The target is an L-fucose mutarotase from Actinomycetes, or possibly one domain of it: MLLHTLLHPPLLAALAASGHGGQLLLADGNYPATTIRPPHAEVIHLNLSPGVVDIDTVLRGVLDTVPLESAVLMRSPDGAAVPAHDSYRALLGPGVEVTEAERFDFYDLVRSPSVATVVATADTRICANLLITIGVRTPST

The starting binder is a nanobody: QVQLVESGGGLVQAEGSLRLSCLVSGDVYDWVSMGWYRQAPGKQREFVARIFDGGSTEYADSVRGRFTISKDNSKKTLYLQMGSLQPEDTAVYYCRLLFRRVYWGQGTQVTVSS

Here is the predicted structure of the unmutated complex.
Amino acid sequence: MLLHTLLHPPLLAALAASGHGGQLLLADGNYPATTIRPPHAEVIHLNLSPGVVDIDTVLRGVLDTVPLESAVLMRSPDGAAVPAHDSYRALLGPGVEVTEAERFDFYDLVRSPSVATVVATADTRICANLLITIGVRTPST
Amino acid sequence: QVQLVESGGGLVQAEGSLRLSCLVSGDVYDWVSMGWYRQAPGKQREFVARIFDGGSTEYADSVRGRFTISKDNSKKTLYLQMGSLQPEDTAVYYCRLLFRRVYWGQGTQVTVSS
């Protein structure tokens, strides 16, 4: 067993192959992961049963593996608060720029050629989709 | 660093014309869409027009036939040509870019007097 938080071989391979500006979608259980993505994007299924696994669990593993520079949250259609977003802001910290997109703008962003991977989770929270952008690993100056 | 700077707003008479500009700075190469949104006092921000990387355009019904969106790639500038302006078009107009995330400009005021 690896001495690392993230153990999932396909997801480790996807992160290792990614570079600066490459994007991953962490999709909630309702996201149409096989249809709203660029054709080249790999779909990695982590949806065993409701809540197993959630996006927070995946995001913690990603944050231990690669630097992030930005993230996009999906706004609810009525503008209501989305509980998942508070958790994501806390996990990402102040160094990651967070923006929001309305549902259809979010779908358009996920269709971008920059999106290399869709991680299909079993997260049951509504509008919990999270689009993340890999940043730069900086050496010591 | 990506920044959006709008210009070309101002005061104009009804039936007049204005051309809004949005200068895009920074390394932007695989953008998804660019567009114009507007917000009148006491109202929510609403879609006006957008252009996709492939050149297709979409317009709100309220501006179709009166407004034209275009982009000059060499100048890194998005345009909104506004014709047949009415008092209802009075708003702050915002430039928006979808490029890995959402970028918004600061907005430019358009005021149409009767």
């Amino acid at each position: 067993m690896l001495l690392h938080t993230l153990l999932h071989p396909p997801l480790l391979a996807a992160l290792a192959a990614s570079g600066h500006g490459g994007q991953l979608l962490l999709a909630d259980g309702n996201y149409p992961a096989t249809t709203i993505r660029p054709p080249h994007a790999e779909v990695i299924h982590l949806n065993l049963s409701p809540g197993v696994v959630d996006i927070d669990t995946v995001l913690r593993g990603v944050l231990d593996t690669v630097p992030l520079e930005s993230a996009v949250l999906m706004r609810s259609p009525d503008g209501a608060a989305v509980p998942a977003h508070d958790s994501y802001r806390a996990l990402l910290g102040p160094g990651v720029e967070v923006t929001e997109a309305e549902r259809f703008d979010f779908y358009d962003l996920v269709r971008s050629p920059s999106v290399a991977t869709v991680v299909a989770t079993a997260d049951t929270r509504i509008c919990a989709n999270l689009l993340i952008t890999i940043g730069v690993r900086t050496p010591s100056t | 660093q990506v920044q959006l700077v709008e210009s070309g707003g101002g005061l104009v008479q009804a039936e007049g014309s204005l051309r809004l500009s949005c200068l895009v700075s920074g390394d932007v190469y695989d953008w998804v869409s660019m567009g114009w949104y507007r917000q009148a006092p006491g109202k929510q921000r609403e879609f006006v027009a957008r252009i996709f990387d492939g050149g297709s355009t979409e317009y709100a019904d309220s501006v179709r036939g009166r407004f034209t969106i275009s982009k000059d790639n060499s100048k890194k500038t998005l345009y909104l040509q506004m014709g047949s302006l009415q008092p209802e078009d009075t708003a702050v107009y915002y430039c928006r870019l979808l490029f890995r995330r959402v970028y918004w400009g600061q907005g430019t005021q358009v005021t149409v007097s009767s």

The site includes a target helix carrying Asp105, Asp108 and Leu109, a loop with Ser112 and Ser114, and strands bearing Gly21, Gln23, Glu97, Thr99 and Ala101. The nanobody meets it with Val32 of CDR1, Arg50 of CDR2 and a stretch of CDR3 from Arg96 to Val102. Numbering runs sequentially along each chain and follows no antibody scheme.

All structures and effects on binding here are computed predictions, not measurements. Each candidate makes one swap in the parent sequence, the best nanobody so far, and is compared with it. Only a predicted gain is carried forward.

What follows from swapping valine 102 to isoleucine in CDR3?

Predicted affinity is about the same, so valine stays. Both side chains rest on target Ala101, and the extra carbon finds no new partner. Elsewhere, nanobody Val32 loses touch with target Leu109.

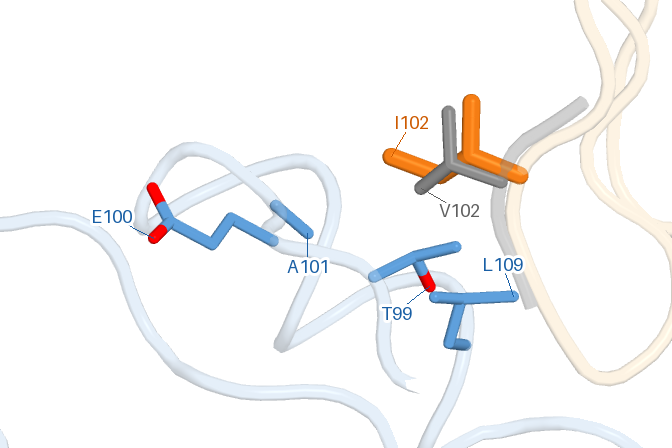
Valine 102 to isoleucine, with the old side chain in gray, the new one in orange and target residues, including Thr99 and Ala101, in blue. Here and below, any dashes link polar atoms that lie close in one sampled model; the discussion ignores those that don't recur across predictions.

How does leucine 98 to glycine in CDR3 fare?

This candidate ranks far lower. Leu98 lies against Asp105 and Leu109 of the target helix, and with glycine there the nanobody cannot be placed reliably. Losing that packing, and perhaps loosening the backbone, would account for it.

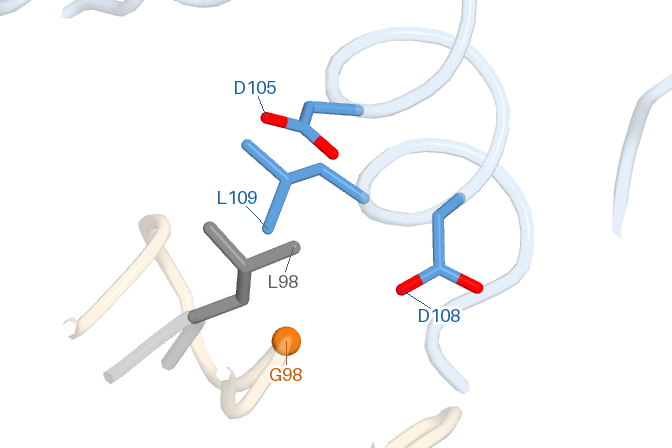
Leucine 98 to glycine, beside target Asp105, Asp108 and Leu109.

What about its neighbor, phenylalanine 99 to isoleucine?

The predicted loss is large. Phe99 only grazes target Leu109, yet the candidate has no dependable binding position. The contacts do not explain this, though the ring may help shape CDR3.

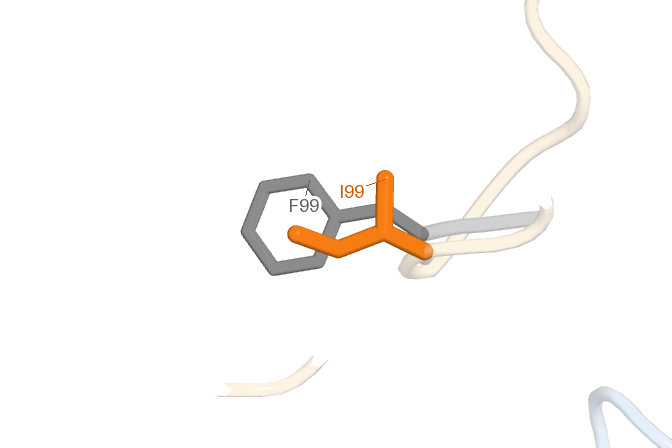
Phenylalanine 99 to isoleucine, with no target residue near enough to show.

What is the effect of arginine 50 to lysine in CDR2?

The swap is predicted to improve binding, and it enters the parent sequence. Arginine forms a salt bridge with target Asp105, whereas lysine pairs with both Asp105 and Asp108. Nanobody Tyr37 gains a hydrogen bond to target Asp105 and nanobody Phe52 settles against target Asp108, although nanobody Val32 leaves target Leu109. The smaller charged group may fit the acidic helix better and let its neighbors approach.

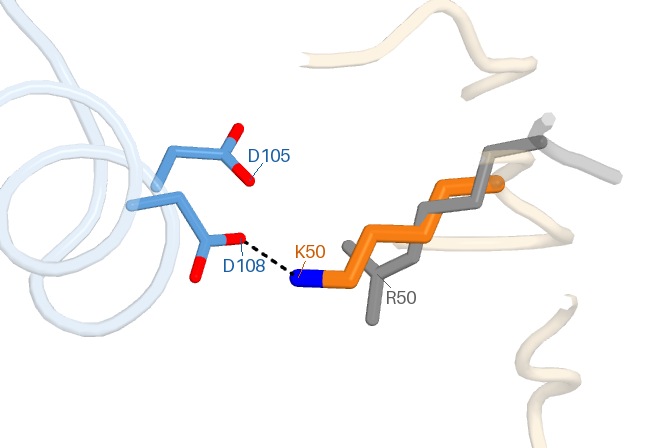
Arginine 50 to lysine, facing target Asp105 and Asp108.

Where does valine 32 to lysine in CDR1 rank?

It ranks about level and is not kept. Lysine retains valine's contact with target Asp108 and adds Ser112, while nanobody Asp30 and Arg100 reach target Pro113 and Ser114, respectively. However, the helix contacts just gained by nanobody Tyr37, Lys50 and Phe52 disappear, so the changes may cancel out.

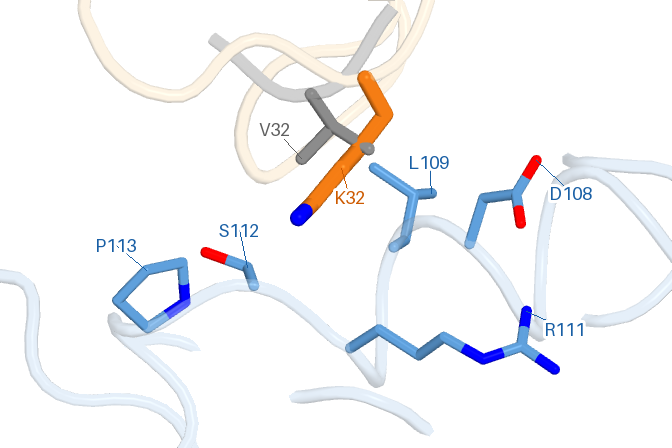
Valine 32 to lysine, near target Asp108, Ser112 and Pro113.

What does arginine 100 to phenylalanine do in CDR3?

Predicted affinity is higher, and Phe100 is carried forward. It preserves the packing against target Gly21 and Gln23 and the backbone hydrogen bond to Gln23, and also reaches target Ser114. A flat ring plausibly suits the surface over a glycine, which has no side chain in the way. The gain comes even though nanobody Lys50 loses its salt bridge to target Asp105.

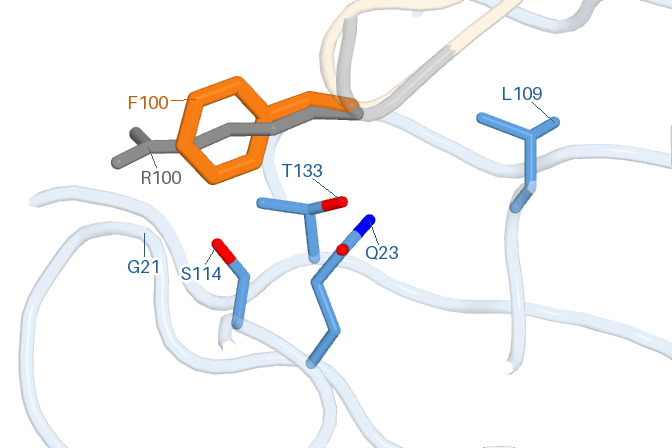
Arginine 100 to phenylalanine, among target Gly21, Gln23 and Ser114.

How does valine 32 to arginine compare?

The candidate is predicted to bind far more weakly. In this parent sequence valine touches target Asp108 and Ser112. Arginine stays against Asp108 and hydrogen bonds to its backbone, but gives up Ser112. That small exchange does not explain so large a loss, and charge alone is an unlikely cause, since lysine is tolerated in the earlier parent sequence.

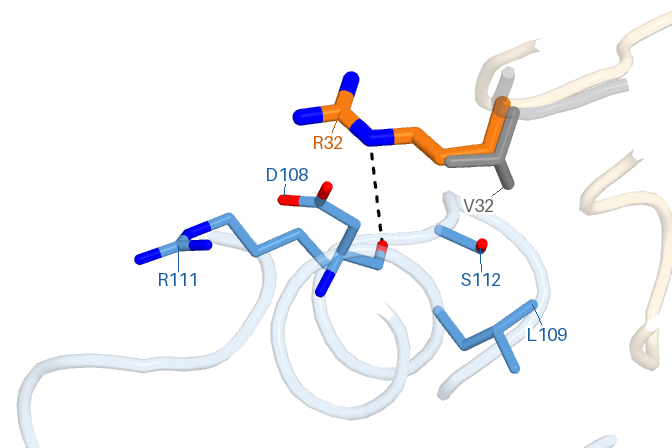
Valine 32 to arginine, alongside target Asp108, Arg111 and Ser112.

What comes of phenylalanine 52 to valine in CDR2?

It ranks lower. The ring leans on target Asp108, while valine, probably too short, makes no lasting contact with the target. CDR3 changes too: Phe100 picks up target Thr133 but loses its backbone hydrogen bond to target Gln23, and nanobody Arg101 stops packing against target Glu97.

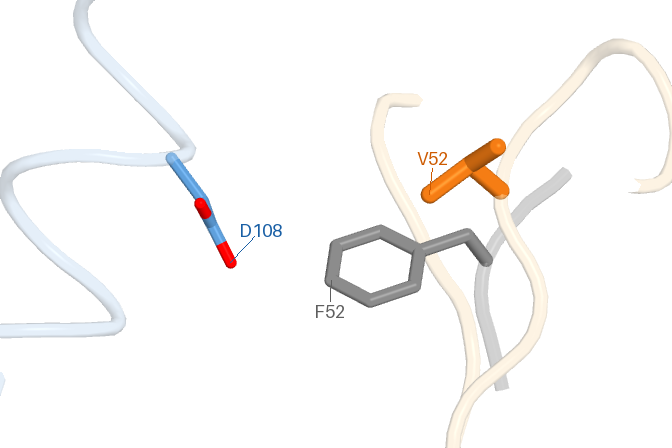
Phenylalanine 52 to valine, opposite target Asp108.

What happens with phenylalanine 100 to leucine?

This swap is predicted to impair binding. Leucine keeps the packing and backbone hydrogen bond with target Gln23 but misses Gly21 and Ser114, and the restored salt bridge from nanobody Lys50 to target Asp105 does not compensate. Being hydrophobic appears insufficient without the breadth of the ring.

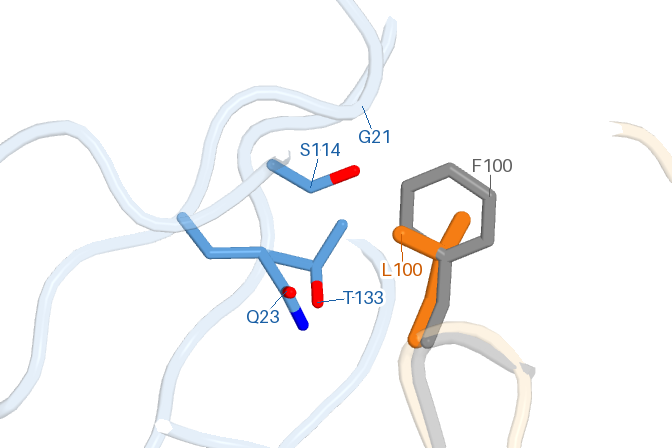
Phenylalanine 100 to leucine, with target Gly21, Gln23 and Ser114.

How does lysine 50 to arginine fare now that Phe100 is present?

The reversal brings a predicted loss. Either residue forms a salt bridge with target Asp108, but with arginine, nanobody Tyr37, Phe52 and Leu98 lose their respective contacts with target Asp105, Asp108 and Leu109. This suggests that lysine's advantage lies in how it accommodates its neighbors.

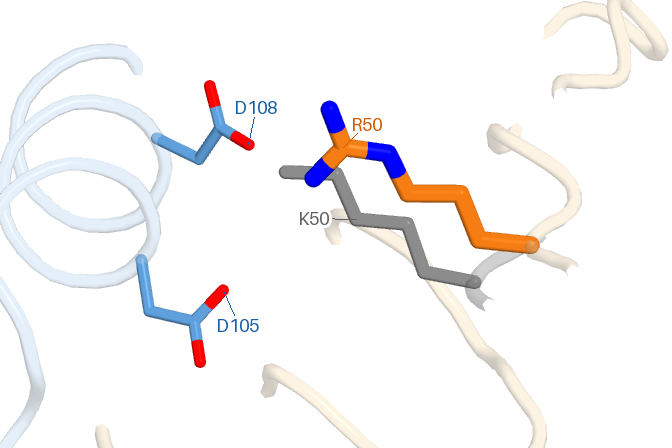
Lysine 50 to arginine, next to target Asp105 and Asp108.

What results from arginine 101 to leucine in CDR3?

The candidate is predicted to bind more tightly and becomes the parent sequence. Leucine gives up the salt bridge to target Glu97, still lies against Glu97 and Thr99, and adds target Ser70. Nanobody Val32 regains target Leu109, while nanobody Phe100 loses its backbone hydrogen bond to target Gln23. Charged groups pay a price for leaving water, so nonpolar packing may be worth more here than the ion pair.

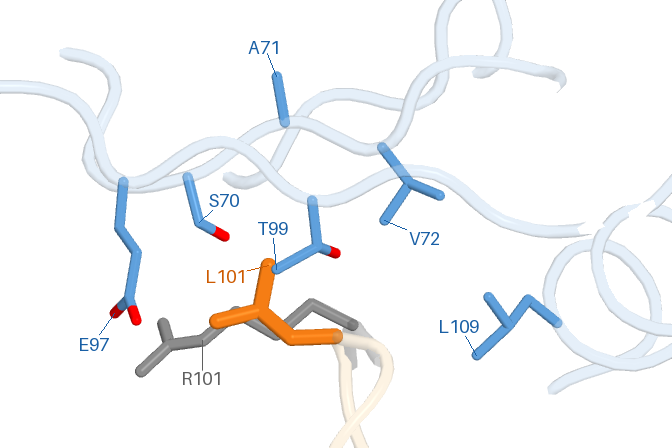
Arginine 101 to leucine, by target Ser70, Glu97 and Thr99.

What does an added hydroxyl do, in phenylalanine 100 to tyrosine?

Predicted affinity is lower. Tyrosine hydrogen bonds to target Ser114 but no longer covers Gly21, and nanobody Val32 slips off target Leu109. Accommodating the hydroxyl may pull the ring out of its preferred position.

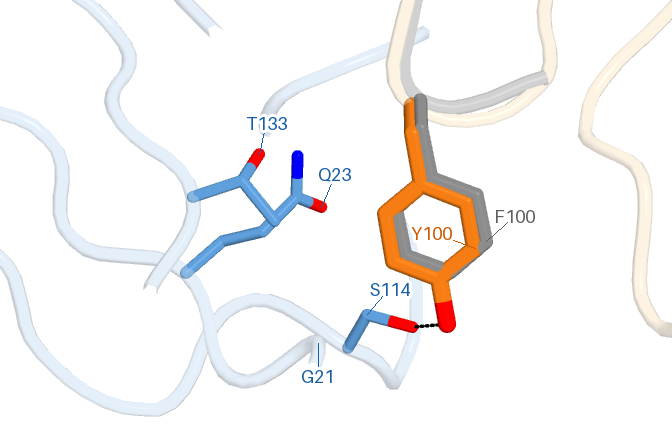
Phenylalanine 100 to tyrosine, near target Gly21, Gln23 and Ser114.

With Leu101 in place, where does phenylalanine 100 to leucine rank?

It again ranks lower. The backbone hydrogen bond to target Gln23 returns, as does the salt bridge from nanobody Lys50 to target Asp105. But target Gly21 and Ser114 go uncovered, and nanobody Leu101 loses target Ser70. Packing seems to matter more than these polar links.

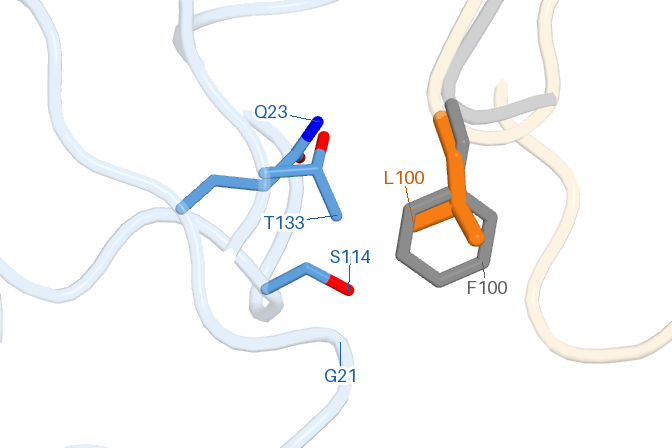
Phenylalanine 100 to leucine in the Leu101 nanobody, with target Gly21, Gln23 and Ser114.

What is the outcome of leucine 98 to phenylalanine?

Predicted affinity is far lower. Leucine's fit against target Asp105 and Leu109 gives way to a complex too uncertain to interpret. The ring may be too bulky or the wrong shape for this spot.

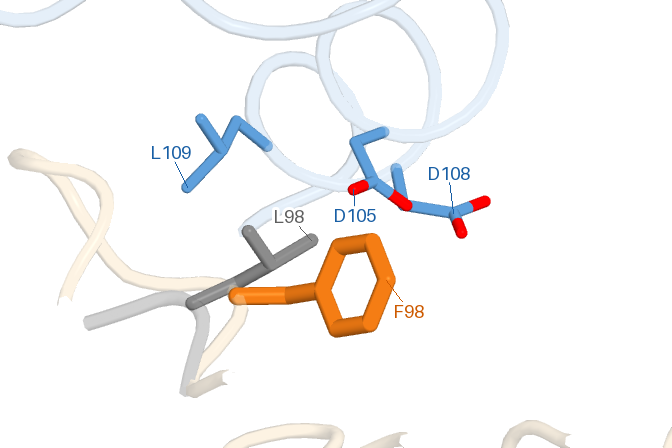
Leucine 98 to phenylalanine, overlaid on the parent sequence's pose beside target Asp105, Asp108 and Leu109.

How does phenylalanine 52 to tyrosine turn out?

Predicted binding is essentially unchanged, and Phe52 remains. Tyrosine keeps the ring against target Asp108 and adds a hydrogen bond to it, which may merely replace one made with water.

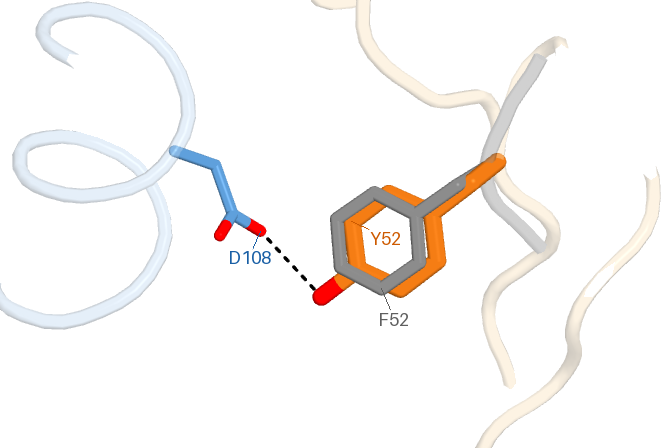
Phenylalanine 52 to tyrosine, beside target Asp108.

What follows from leucine 98 to glutamate?

The swap is predicted to impair binding severely. No trustworthy arrangement emerges to replace leucine's packing against target Asp105 and Leu109. Repulsion from the acidic helix is plausible, but uncharged glycine and phenylalanine also fail, which points to a need for leucine's size and shape.

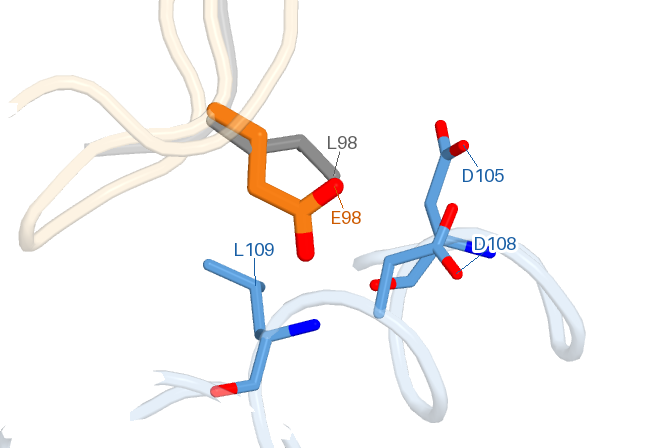
Leucine 98 to glutamate, overlaid on the parent sequence's pose near target Asp105, Asp108 and Leu109.

What is the effect of phenylalanine 100 to asparagine?

This candidate ranks far lower. Where the ring spans target Gly21, Gln23 and Ser114, asparagine only brushes target Gln23 and Val72, and nanobody Val32 loses target Leu109. A small polar side chain apparently cannot cover this surface.

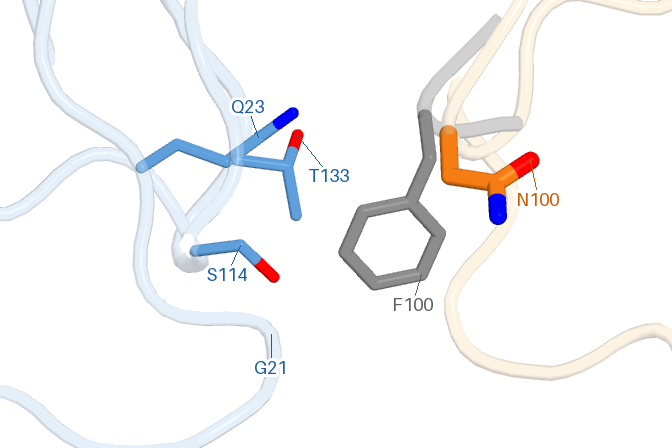
Phenylalanine 100 to asparagine, among target Gly21, Gln23 and Ser114.

The best design overall combines arginine 50 to lysine, arginine 100 to phenylalanine and arginine 101 to leucine. It ranks far higher than the start, and its interface is predicted with moderate confidence.

Its sequence is: QVQLVESGGGLVQAEGSLRLSCLVSGDVYDWVSMGWYRQAPGKQREFVAKIFDGGSTEYADSVRGRFTISKDNSKKTLYLQMGSLQPEDTAVYYCRLLFFLVYWGQGTQVTVSS

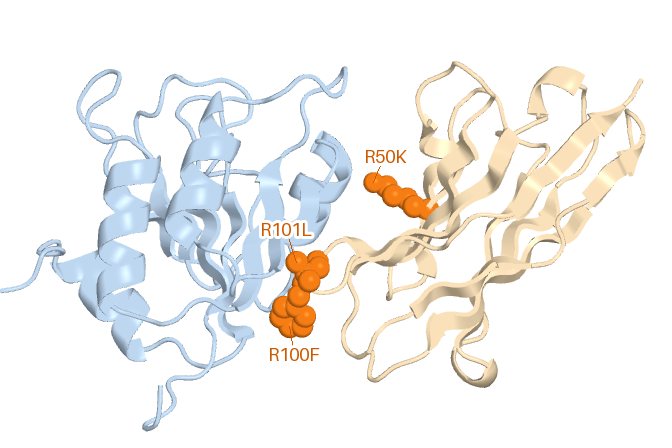
The whole final complex, with the target in pale blue, the nanobody in pale orange and the side chains that differ from the start as orange spheres.

Against the target's acidic helix, the predictions favor well-placed positive charge alongside close packing. Nanobody Lys50 pairs with target Asp108, while nanobody Arg96 and Tyr37, neither of them varied, engage target Asp105. Leucine is strongly preferred at nanobody position 98, an aromatic ring suits 52, and valine serves at 32. Along the target strands, the predictions favor nonpolar CDR3 side chains: Phe100 over target Gly21, Gln23 and the nearby loop residue Ser114, Leu101 against target Ser70, Glu97 and Thr99, and valine or isoleucine at 102 on target Ala101.

In the nanobody, they argue against replacing Leu98, against isoleucine at 99, arginine at 32, 50 or 101 and valine at 52, and against a smaller or more polar residue at 100. An added hydrogen bond or salt bridge is not expected to help by itself, particularly when it costs packing.